# Side-chain substitutions in an antibody Fv against LYR motif-containing protein 2

The target was LYR motif-containing protein 2 from flowering plants (Mesangiospermae).

Target sequence: MVNALDLQSFILRARVLKLYRQALKIAHRAPPQARGELKQSIRQEMEKNSECKDKQKIRYLISEGLERIKQLDEMLDMQGH

Starting antibody Fv: VH: DVQLQESGPSLVKPSQTLSLTCSVTGDSVSKGSWSWIRKFPGNRLEYMGYVMVFNFKYYNPSLKSRISITRDTSKNQYYLDLNSVTTEDTATYYCANYPLEYWGQGTLVTVSA VL: DIVLTQSPATLSVTPGNSVSLSCRASQSVGGYLHWYQQKSHESPRLLIKAASTLLSGIPSRFSGSGSGTDFTLSINSVETEDFGMYFCQQTYGFNGTFGGGTKLEIK

Predicted starting complex, target first:
């Protein structure tokens, strides 16, 4: 039986993975010379937070991640990518 | 409104590291992208580099071995470190957001013996 | 690297007349070319983004045109507050290079 805390943690972590995938998709639009470094920076930040078990911190990371994805998307749009 | 202000030394000796601080109000340095630009005597502008979301950093290739841009979200500041300066690094240094809508006042840094 | 060449280097004009400032890129930058004004003792100010989009609060006498490699900033009926340096910048590459500038001065 999965208790409510285990299910909520699974849902929160699944949302973090979705944000990571979205960020990498957006980063693919970068010029070839910088694309690898940008993806590596995204991966490093996600790996740094991948072992977080504090639900309050995970919710904060989701909120910050959404804003960061918006900013990345807007910056690449301004550069034509 | 977003405001940026540069601070740091106005005189640096050759071979030392030039270190500048940009203090930001009205927005968070943890979001968006934050830049350093300098203006040489003779009015030539050079984009030095920026730090953006996910801690991605871009540095001008002419400076890549000497430059570091970092940030401190708890102080809402970001920083320029330029190593091994020469007199050719004498310039007015600006911090600015990306896409360069908000600029600091600029700070003149002179490199001389 | 993408080189931006601005011409002329200095442009002398009597207030009331119109002027055009040129920026030419060494390779295509699409529409990702921006114009800045810098008056004496001030920081640069963004006037036009993406070749032709005028920023809020910038007088309508300023306009931008062009794409690819050839870009123009036009000032219709120059006013005394317009004198100063004008810079173009491309953002197509991550290196965000600036042109050498055009000084707009009173004739």
């Amino acid at each position: 039986m999965v208790n409510a805390l285990d299910l909520q943690s699974f849902i929160l972590r699944a949302r973090v993975l979705k944000l990571y995938r979205q960020a990498l998709k957006i980063a693919h639009r970068a010029p070839p010379q910088a694309r690898g470094e940008l993806k590596q920076s995204i991966r490093q930040e996600m790996e740094k937070n991948s072992e977080c078990k504090d639900k309050q911190k995970i919710r904060y990371l989701i909120s910050e991640g959404l804003e960061r994805i918006k900013q990345l998307d807007e910056m690449l749009d301004m550069q034509g990518h | 409104d977003v405001q940026l202000q540069e601070s740091g030394p106005s005189l640096v000796k050759p071979s030392q590291t030039l270190s500048l601080t940009c203090s930001v109000t009205g927005d968070s340095v943890s979001k968006g992208s934050w830049s350093w630009i300098r203006k040489f005597p003779g009015n030539r502008l050079e984009y030095m580099g920026y730090v953006m979301v996910f801690n991605f950093k871009y540095y001008n290739p002419s400076l890549k071995s000497r430059i570091s841009i970092t940030r401190d979200t708890s102080k809402n500041q970001y920083y320029l470190d330029l190593n091994s300066v020469t007199t050719e690094d004498t310039a007015t240094y600006y911090c600015a957001n990306y896409p360069l809508e908000y600029w600091g006042q600029g700070t003149l840094v002179t490199v001389s013996a | 690297d993408i080189v931006l060449t601005q011409s002329p280097a200095t442009l002398s004009v009597t207030p009331g007349n119109s002027v055009s400032l040129s920026c030419r890129a060494s390779q295509s930058v699409g529409g990702y070319l921006h114009w800045y004004q810098q008056k004496s003792h001030e920081s640069p100010r963004l006037l036009i983004k993406a070749a032709s989009t005028l920023l809020s609060g910038i007088p309508s006498r300023f306009s931008g045109s062009g794409s690819g490699t050839d870009f123009t900033l036009s000032i219709n009926s120059v006013e005394t507050e317009d004198f100063g340096m004008y810079f173009c910048q491309q953002t197509y590459g991550f290196n965000g290079t600036f042109g050498g500038g055009t000084k707009l001065e009173i004739k």

The site was mostly helical. Target residues Tyr20, Ala23, Ile42 and Leu72 formed a largely hydrophobic patch beside Arg68, with acidic Glu64 and Glu67 nearby. The site also took in Pro31, Ala34 and a C-terminal stretch from Met75 to His81.

Below, binder residues are marked heavy-chain or light-chain, and other numbered residues belong to the target. Numbering runs sequentially along each chain and follows no antibody scheme. All structures and binding effects were computed, not measured, and may be mistaken.

## Heavy-chain p.Phe56Met / light-chain p.Tyr92Ala

Given these substitutions, the binder was predicted to bind far worse than the starting design. Heavy-chain Phe56 had rested against Glu37, Leu38 and Ser41, while light-chain Tyr92 had met His81 through packing and a backbone hydrogen bond. The variant could not be placed reliably on the target, so the loss of two aromatic surfaces was only a plausible cause. The starting Fv remained the working design.

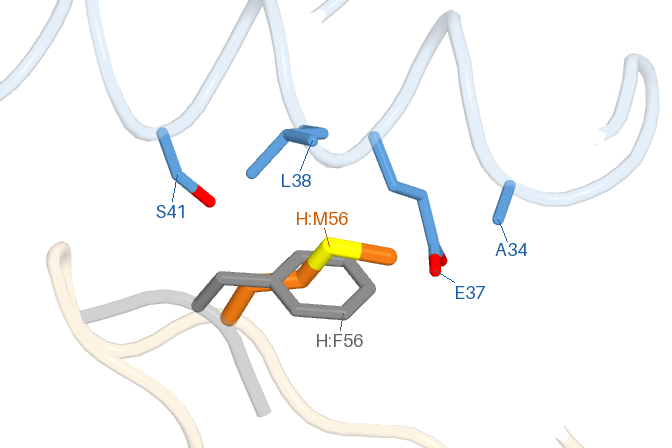
Heavy-chain p.Phe56Met near target Ala34, Glu37, Leu38 and Ser41, with the old side chain gray, the new one orange and target residues blue. Only one of the repeated predictions is pictured each time, with dashes for its possible hydrogen bonds; only those that persist from model to model count as bonds in the text.

## Heavy-chain p.Val53Ala / light-chain p.Gly93Asn

In the event of these changes, affinity was expected to decrease. Heavy-chain Val53 had touched Arg68, Gln71 and Leu72, whereas light-chain Gly93 had only grazed Gln79. No dependable complex emerged. Alanine may have left a gap, or the light-chain loop may have needed glycine's flexibility.

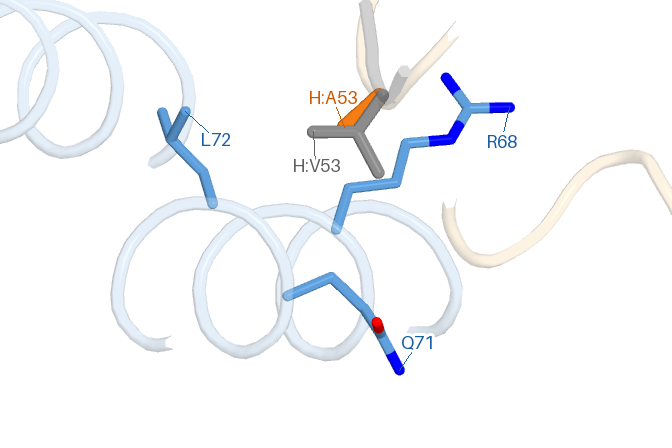
Heavy-chain p.Val53Ala beside target Arg68, Gln71 and Leu72.

## Heavy-chain p.Ser33Glu / light-chain p.Phe94Leu

As a result of this pair, predicted affinity decreased. Heavy-chain Ser33 had lain at the edge of Met75, and light-chain Phe94 had covered Ala30, Pro31, Ala34, Leu76 and Gln79. The new arrangement was uncertain, but a charge beside methionine and a smaller side chain on that broad surface were both possible liabilities.

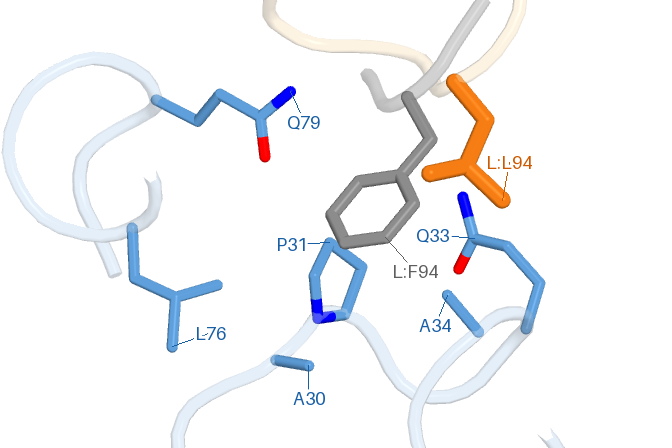
Light-chain p.Phe94Leu among target Ala30, Pro31, Ala34, Leu76 and Gln79.

## Heavy-chain p.Phe54Tyr/p.Tyr98Phe

With these substitutions, the variant ranked far above the working design in predicted binding and replaced it. Heavy-chain Tyr54 kept phenylalanine's contacts with Ala23, Ile42, Arg68 and Leu72 and added Tyr20. Heavy-chain Phe98 gave up a hydrogen bond to Gln79 but extended its packing from Met75 to Met78 and Gln79, while heavy-chain Pro99 lost Met78.

In effect, one ring gained a hydroxyl and the other shed one. Both may have fitted their largely nonpolar surroundings more fully, though neither substitution could be credited alone.

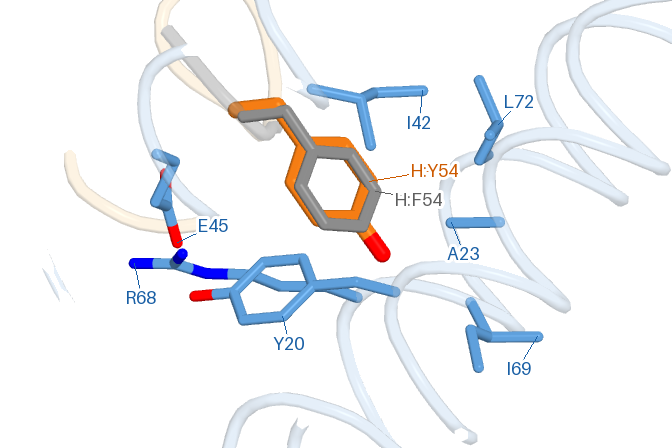
Heavy-chain p.Phe54Tyr among target Tyr20, Ala23, Ile42, Arg68 and Leu72.

## Heavy-chain p.Lys31Tyr / light-chain p.Tyr92Gln

The predicted binding outlook for this pair was negative. Heavy-chain Lys31, originally salt-bridged to Glu64, only brushed Gln71 in the working design; tyrosine spread across Glu64, Glu67, Arg68 and Gln71. Light-chain Gln92 kept the backbone hydrogen bond to His81 but lost the packing. The broader contact apparently did not repay that loss, or the removal of a positive charge near two glutamates.

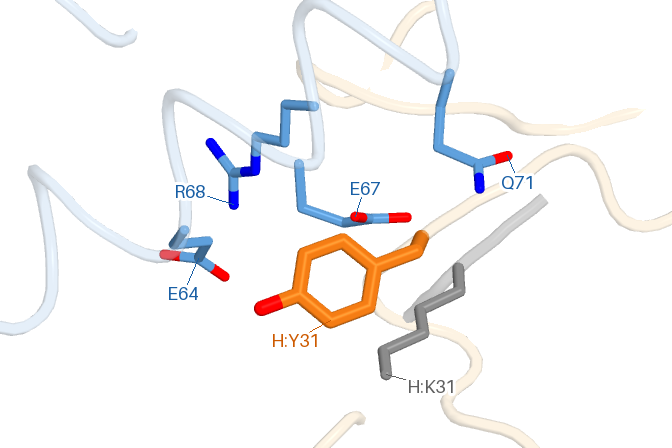
Heavy-chain p.Lys31Tyr beside target Glu64, Glu67, Arg68 and Gln71.

## Heavy-chain p.Tyr54Arg / light-chain p.Phe94Trp

Consider this pair, which greatly worsened modelled binding. Heavy-chain Tyr54 had occupied the hydrophobic patch, and light-chain Phe94 had lain against Pro31, Ala34, Leu76 and Gln79. Without a trustworthy structure, burial of arginine's charge and crowding by tryptophan remained conjectures.

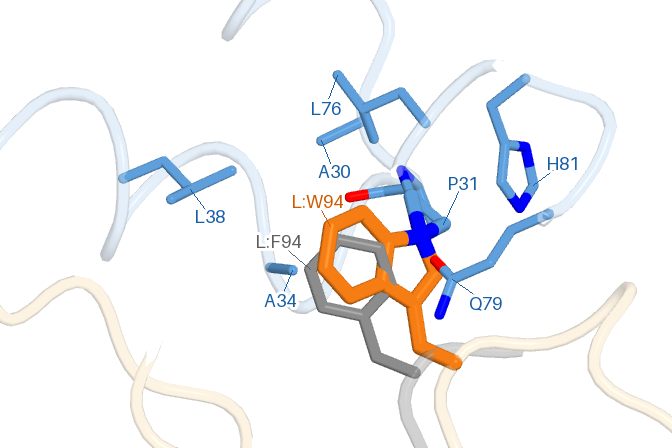
Light-chain p.Phe94Trp near target Pro31, Ala34, Leu76 and Gln79.

## Light-chain p.Gly93Glu/p.Phe94His

Given these changes, the binder was expected to bind worse. Light-chain Glu93 found no lasting partner, and light-chain His94 held Pro31 and Ala34 but lost Leu76 and Gln79. Heavy-chain Pro99 regained Met78 as heavy-chain Val53 lost Leu72. The smaller, more polar ring seemed less able to span the two parts of the site.

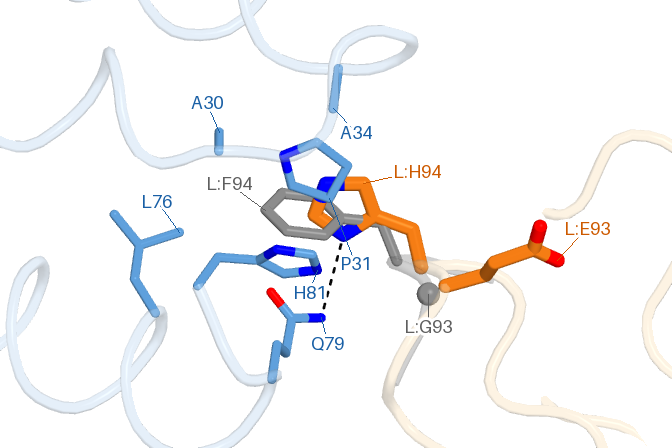
Light-chain p.Gly93Glu/p.Phe94His near target Pro31, Ala34, Leu76 and Gln79.

## Heavy-chain p.Tyr54Thr / light-chain p.Tyr92Gln

In the event of these substitutions, affinity was predicted to fall steeply. No reliable binding geometry was found. Short, branched threonine probably could not fill the space tyrosine had occupied among Tyr20, Ile42 and Leu72, and the light-chain ring against His81 was gone as well.

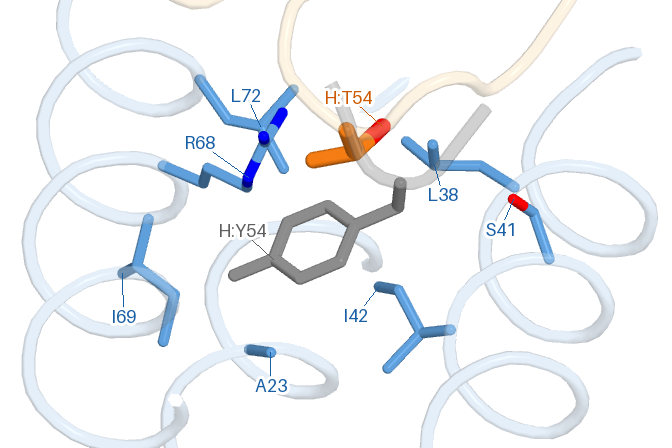
Heavy-chain p.Tyr54Thr among target Ala23, Ile42, Arg68 and Leu72.

## Heavy-chain p.Lys31Arg/p.Tyr54Phe

As a result of these changes, computed affinity decreased. Yet heavy-chain Arg31 formed a salt bridge with Glu64, heavy-chain Phe54 touched the same residues as tyrosine had, and heavy-chain Pro99 regained Met78. The contacts did not explain the decline, although it raised the possibility that the tyrosine hydroxyl mattered.

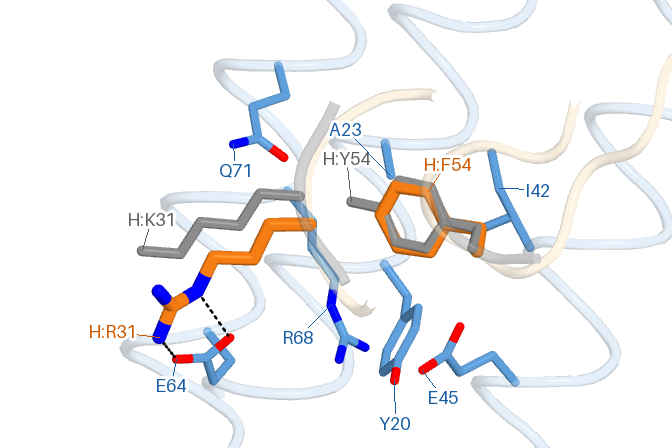
Heavy-chain p.Lys31Arg/p.Tyr54Phe with target Tyr20, Ile42, Glu64 and Arg68.

## Heavy-chain p.Val53Leu/p.Tyr54Leu

With two leucines here, the variant ranked far below the working design in predicted binding. The replaced residues had both leaned on Arg68 and Leu72, and the new complex was too uncertain to interpret. Leucine is longer than valine and lacks tyrosine's flat face, so shape probably mattered as well as hydrophobicity.

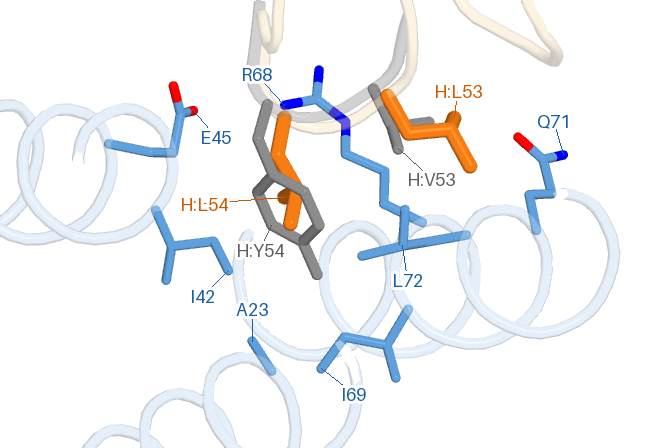
Heavy-chain p.Val53Leu/p.Tyr54Leu near target Ile42, Arg68, Gln71 and Leu72.

## Heavy-chain p.Ser33Asn/p.Met52Ala

The predicted binding outlook for these substitutions was positive, and both entered the working design. Heavy-chain Asn33 kept serine's contact with Met75 and added a hydrogen bond to the Gln71 backbone, while heavy-chain Ala52 largely withdrew from Met75.

The neighbours shifted too. Heavy-chain Ser30 gained a hydrogen bond to Glu64 and a backbone hydrogen bond with Arg68, and heavy-chain Lys31 settled against Glu64. Heavy-chain Gly32 and heavy-chain Val53 lost contacts with Gln71, as did light-chain Tyr32 with Gln79. Trimming methionine while lengthening serine may have seated the first heavy-chain loop better along the target helix.

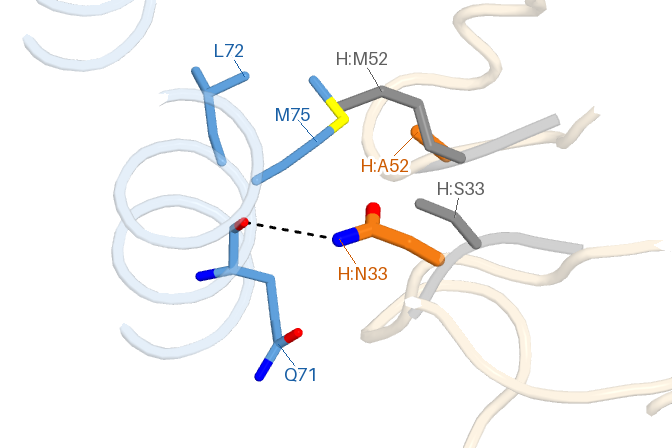
Heavy-chain p.Ser33Asn/p.Met52Ala beside target Gln71, Leu72 and Met75.

## Heavy-chain p.Lys31Arg/p.Pro99Ala

Consider these changes, which improved predicted binding and were carried forward. Heavy-chain Arg31 retained lysine's packing against Glu64 and Glu67, adding a salt bridge to Glu64 and a hydrogen bond to Ser63. Heavy-chain Ala99 touched Met78, as proline had.

Arginine's charged group offers several hydrogen-bond donors, which plausibly suited this acidic surface. It had also appeared in a poorer variant, however, so the accompanying substitution or the remodelled loop presumably made the difference.

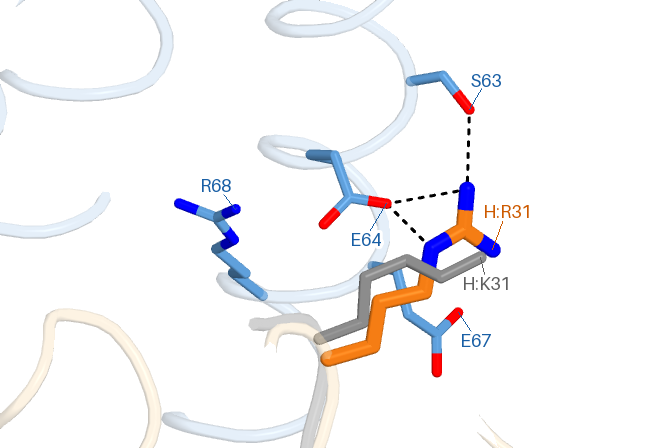
Heavy-chain p.Lys31Arg beside target Ser63, Glu64, Glu67 and Arg68.

## Heavy-chain p.Phe98Arg / light-chain p.Thr91Ser

Given this pair, the binder was predicted to bind far worse. Heavy-chain Phe98 had covered Met75, Met78 and Gln79, but arginine merely skimmed Gln79. Light-chain Ser91 exchanged threonine's hydrogen bond to the Met78 backbone for a backbone hydrogen bond with Gln79. Despite gains elsewhere, heavy-chain Ser30 lost both hydrogen bonds and heavy-chain Arg31 lost Ser63. A charged side chain was probably a poor match for the two methionines.

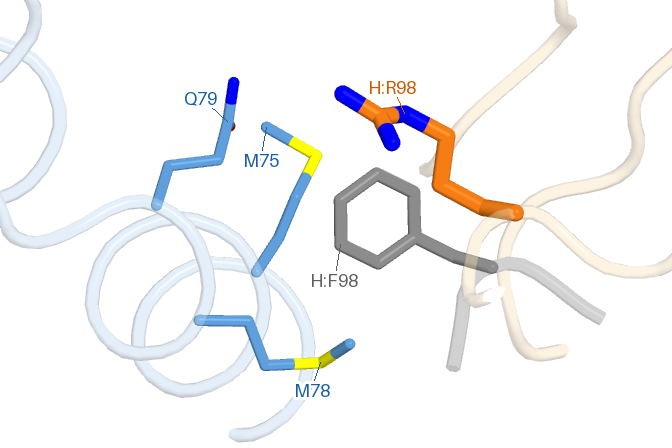
Heavy-chain p.Phe98Arg near target Met75, Met78 and Gln79.

## Heavy-chain p.Tyr54His/p.Phe98Tyr

In the event of these ring exchanges, affinity was expected to decrease sharply. Heavy-chain His54 kept Tyr20 and Ile42 and hydrogen-bonded to Glu45, but left Ala23, Arg68 and Leu72. Heavy-chain Tyr98 kept both methionines and traded packing against Gln79 for a hydrogen bond, while heavy-chain Arg31 lost Ser63. The new polar bonds apparently could not compensate for the lost packing.

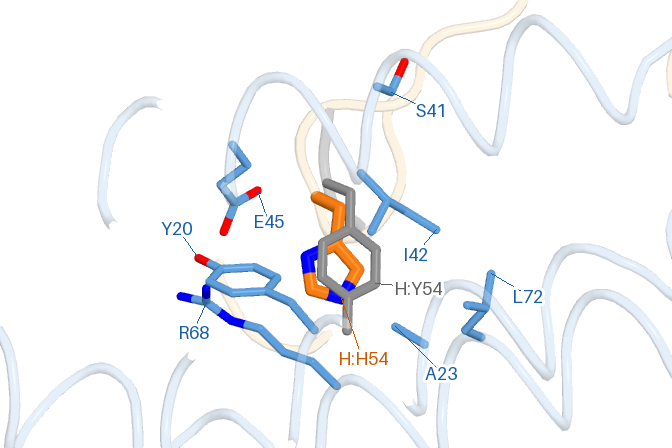
Heavy-chain p.Tyr54His among target Tyr20, Ala23, Ile42, Glu45 and Leu72.

## Heavy-chain p.Val53Trp/p.Phe56Ile

As a result of these substitutions, modelled affinity dropped greatly. Heavy-chain Val53 had fitted against Arg68 and Leu72, and heavy-chain Phe56 against Glu37 and Leu38. The variant's position on the target was unresolved. Tryptophan may have been too bulky, or isoleucine a poor stand-in for a ring.

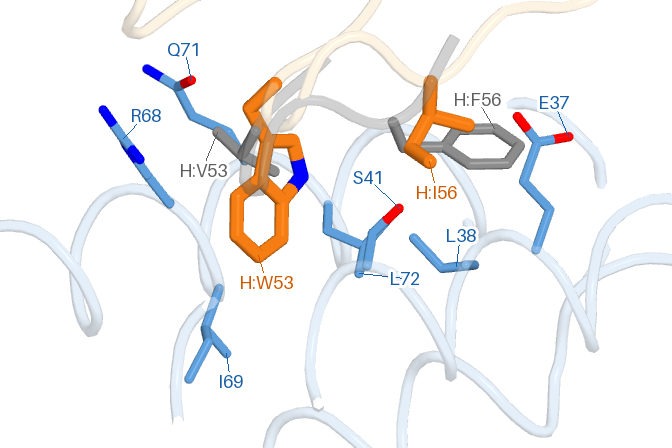
Heavy-chain p.Val53Trp/p.Phe56Ile near target Glu37, Leu38, Arg68 and Leu72.

## Heavy-chain p.Tyr54Phe / light-chain p.Phe94Leu

With this pair, predicted binding ranked below that of the working design. Heavy-chain Phe54 preserved tyrosine's contacts and added Glu45. Light-chain Leu94 kept Pro31 and reached Gln33, but lost Ala34, Gln79 and His81. Reduced light-chain coverage was the more visible explanation, though the missing hydroxyl could also have contributed.

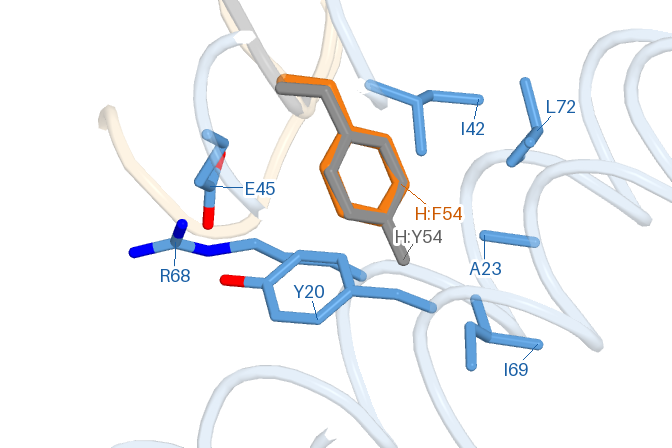
Heavy-chain p.Tyr54Phe among target Tyr20, Ile42, Glu45, Arg68 and Leu72.

## Heavy-chain p.Phe98Pro / light-chain p.Tyr32Leu

The computed binding outlook for these changes was strongly negative. Heavy-chain Pro98 made no persistent contact where phenylalanine had covered Met75, Met78 and Gln79. Light-chain Leu32 kept Met78 and exchanged Gly80 for Gln79. Heavy-chain Ser30 and heavy-chain Arg31 lost hydrogen bonds, although new polar contacts reached Gln71 and Glu37. Removing the aromatic ring from the methionines again seemed costly, and proline may also have distorted the loop.

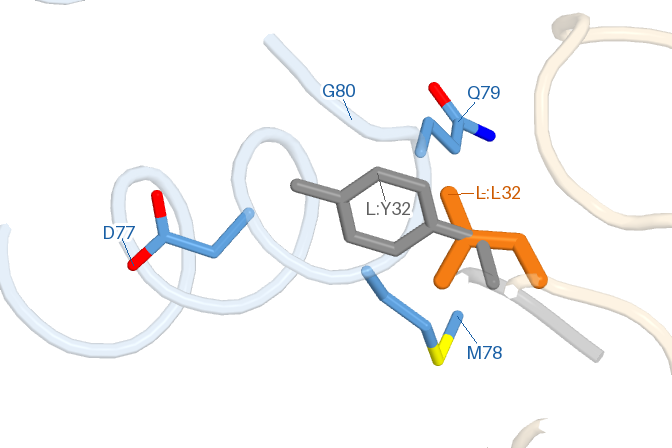
Light-chain p.Tyr32Leu beside target Asp77, Met78, Gln79 and Gly80.

## The final design and what the target favored

The best design carried heavy-chain p.Lys31Arg/p.Ser33Asn/p.Met52Ala/p.Phe54Tyr/p.Tyr98Phe/p.Pro99Ala, with the light chain unchanged. Its predicted binding was far better than the starting design's, and its interface was modelled with confidence.

Final sequence: VH: DVQLQESGPSLVKPSQTLSLTCSVTGDSVSRGNWSWIRKFPGNRLEYMGYVAVYNFKYYNPSLKSRISITRDTSKNQYYLDLNSVTTEDTATYYCANFALEYWGQGTLVTVSA VL: DIVLTQSPATLSVTPGNSVSLSCRASQSVGGYLHWYQQKSHESPRLLIKAASTLLSGIPSRFSGSGSGTDFTLSINSVETEDFGMYFCQQTYGFNGTFGGGTKLEIK

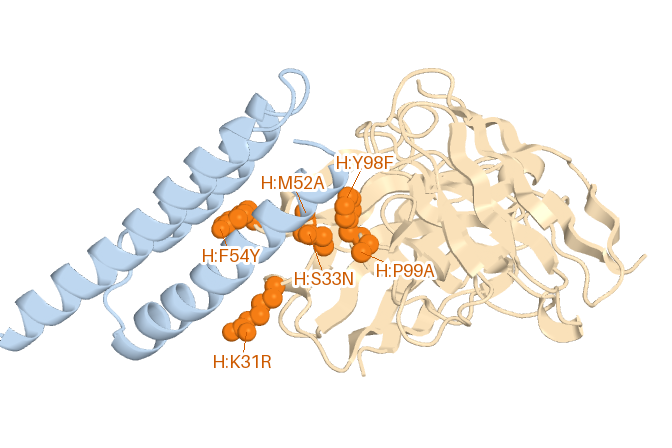
The whole final complex, with the target pale blue, the binder pale orange and the side chains that differ from the start as orange spheres.

Because substitutions came in pairs, preferences at single positions remained inferences. Chiefly, the predictions favored three aromatic anchors: heavy-chain Tyr54 in the patch around Tyr20, Ile42 and Leu72, heavy-chain Phe98 over Met75 and Met78, and light-chain Phe94 spanning Pro31, Ala34 and the C-terminal stretch.

Around these anchors, they favored keeping compact heavy-chain Val53 against Arg68 and Leu72, heavy-chain Phe56 against Glu37 and Leu38, and light-chain Tyr32 and light-chain Thr91 at Met78. Alanine sufficed at heavy-chain positions 52 and 99. Along the helix from Ser63 to Gln71, they favored polar partners, with heavy-chain Ser30 and heavy-chain Asn33 supplying hydrogen bonds and heavy-chain Arg31 pairing with Glu64.

The predictions disfavored variants that put charged, smaller or nonaromatic side chains at the anchors, enlarged heavy-chain position 53 or light-chain position 94, or traded an anchor's packing for a hydrogen bond.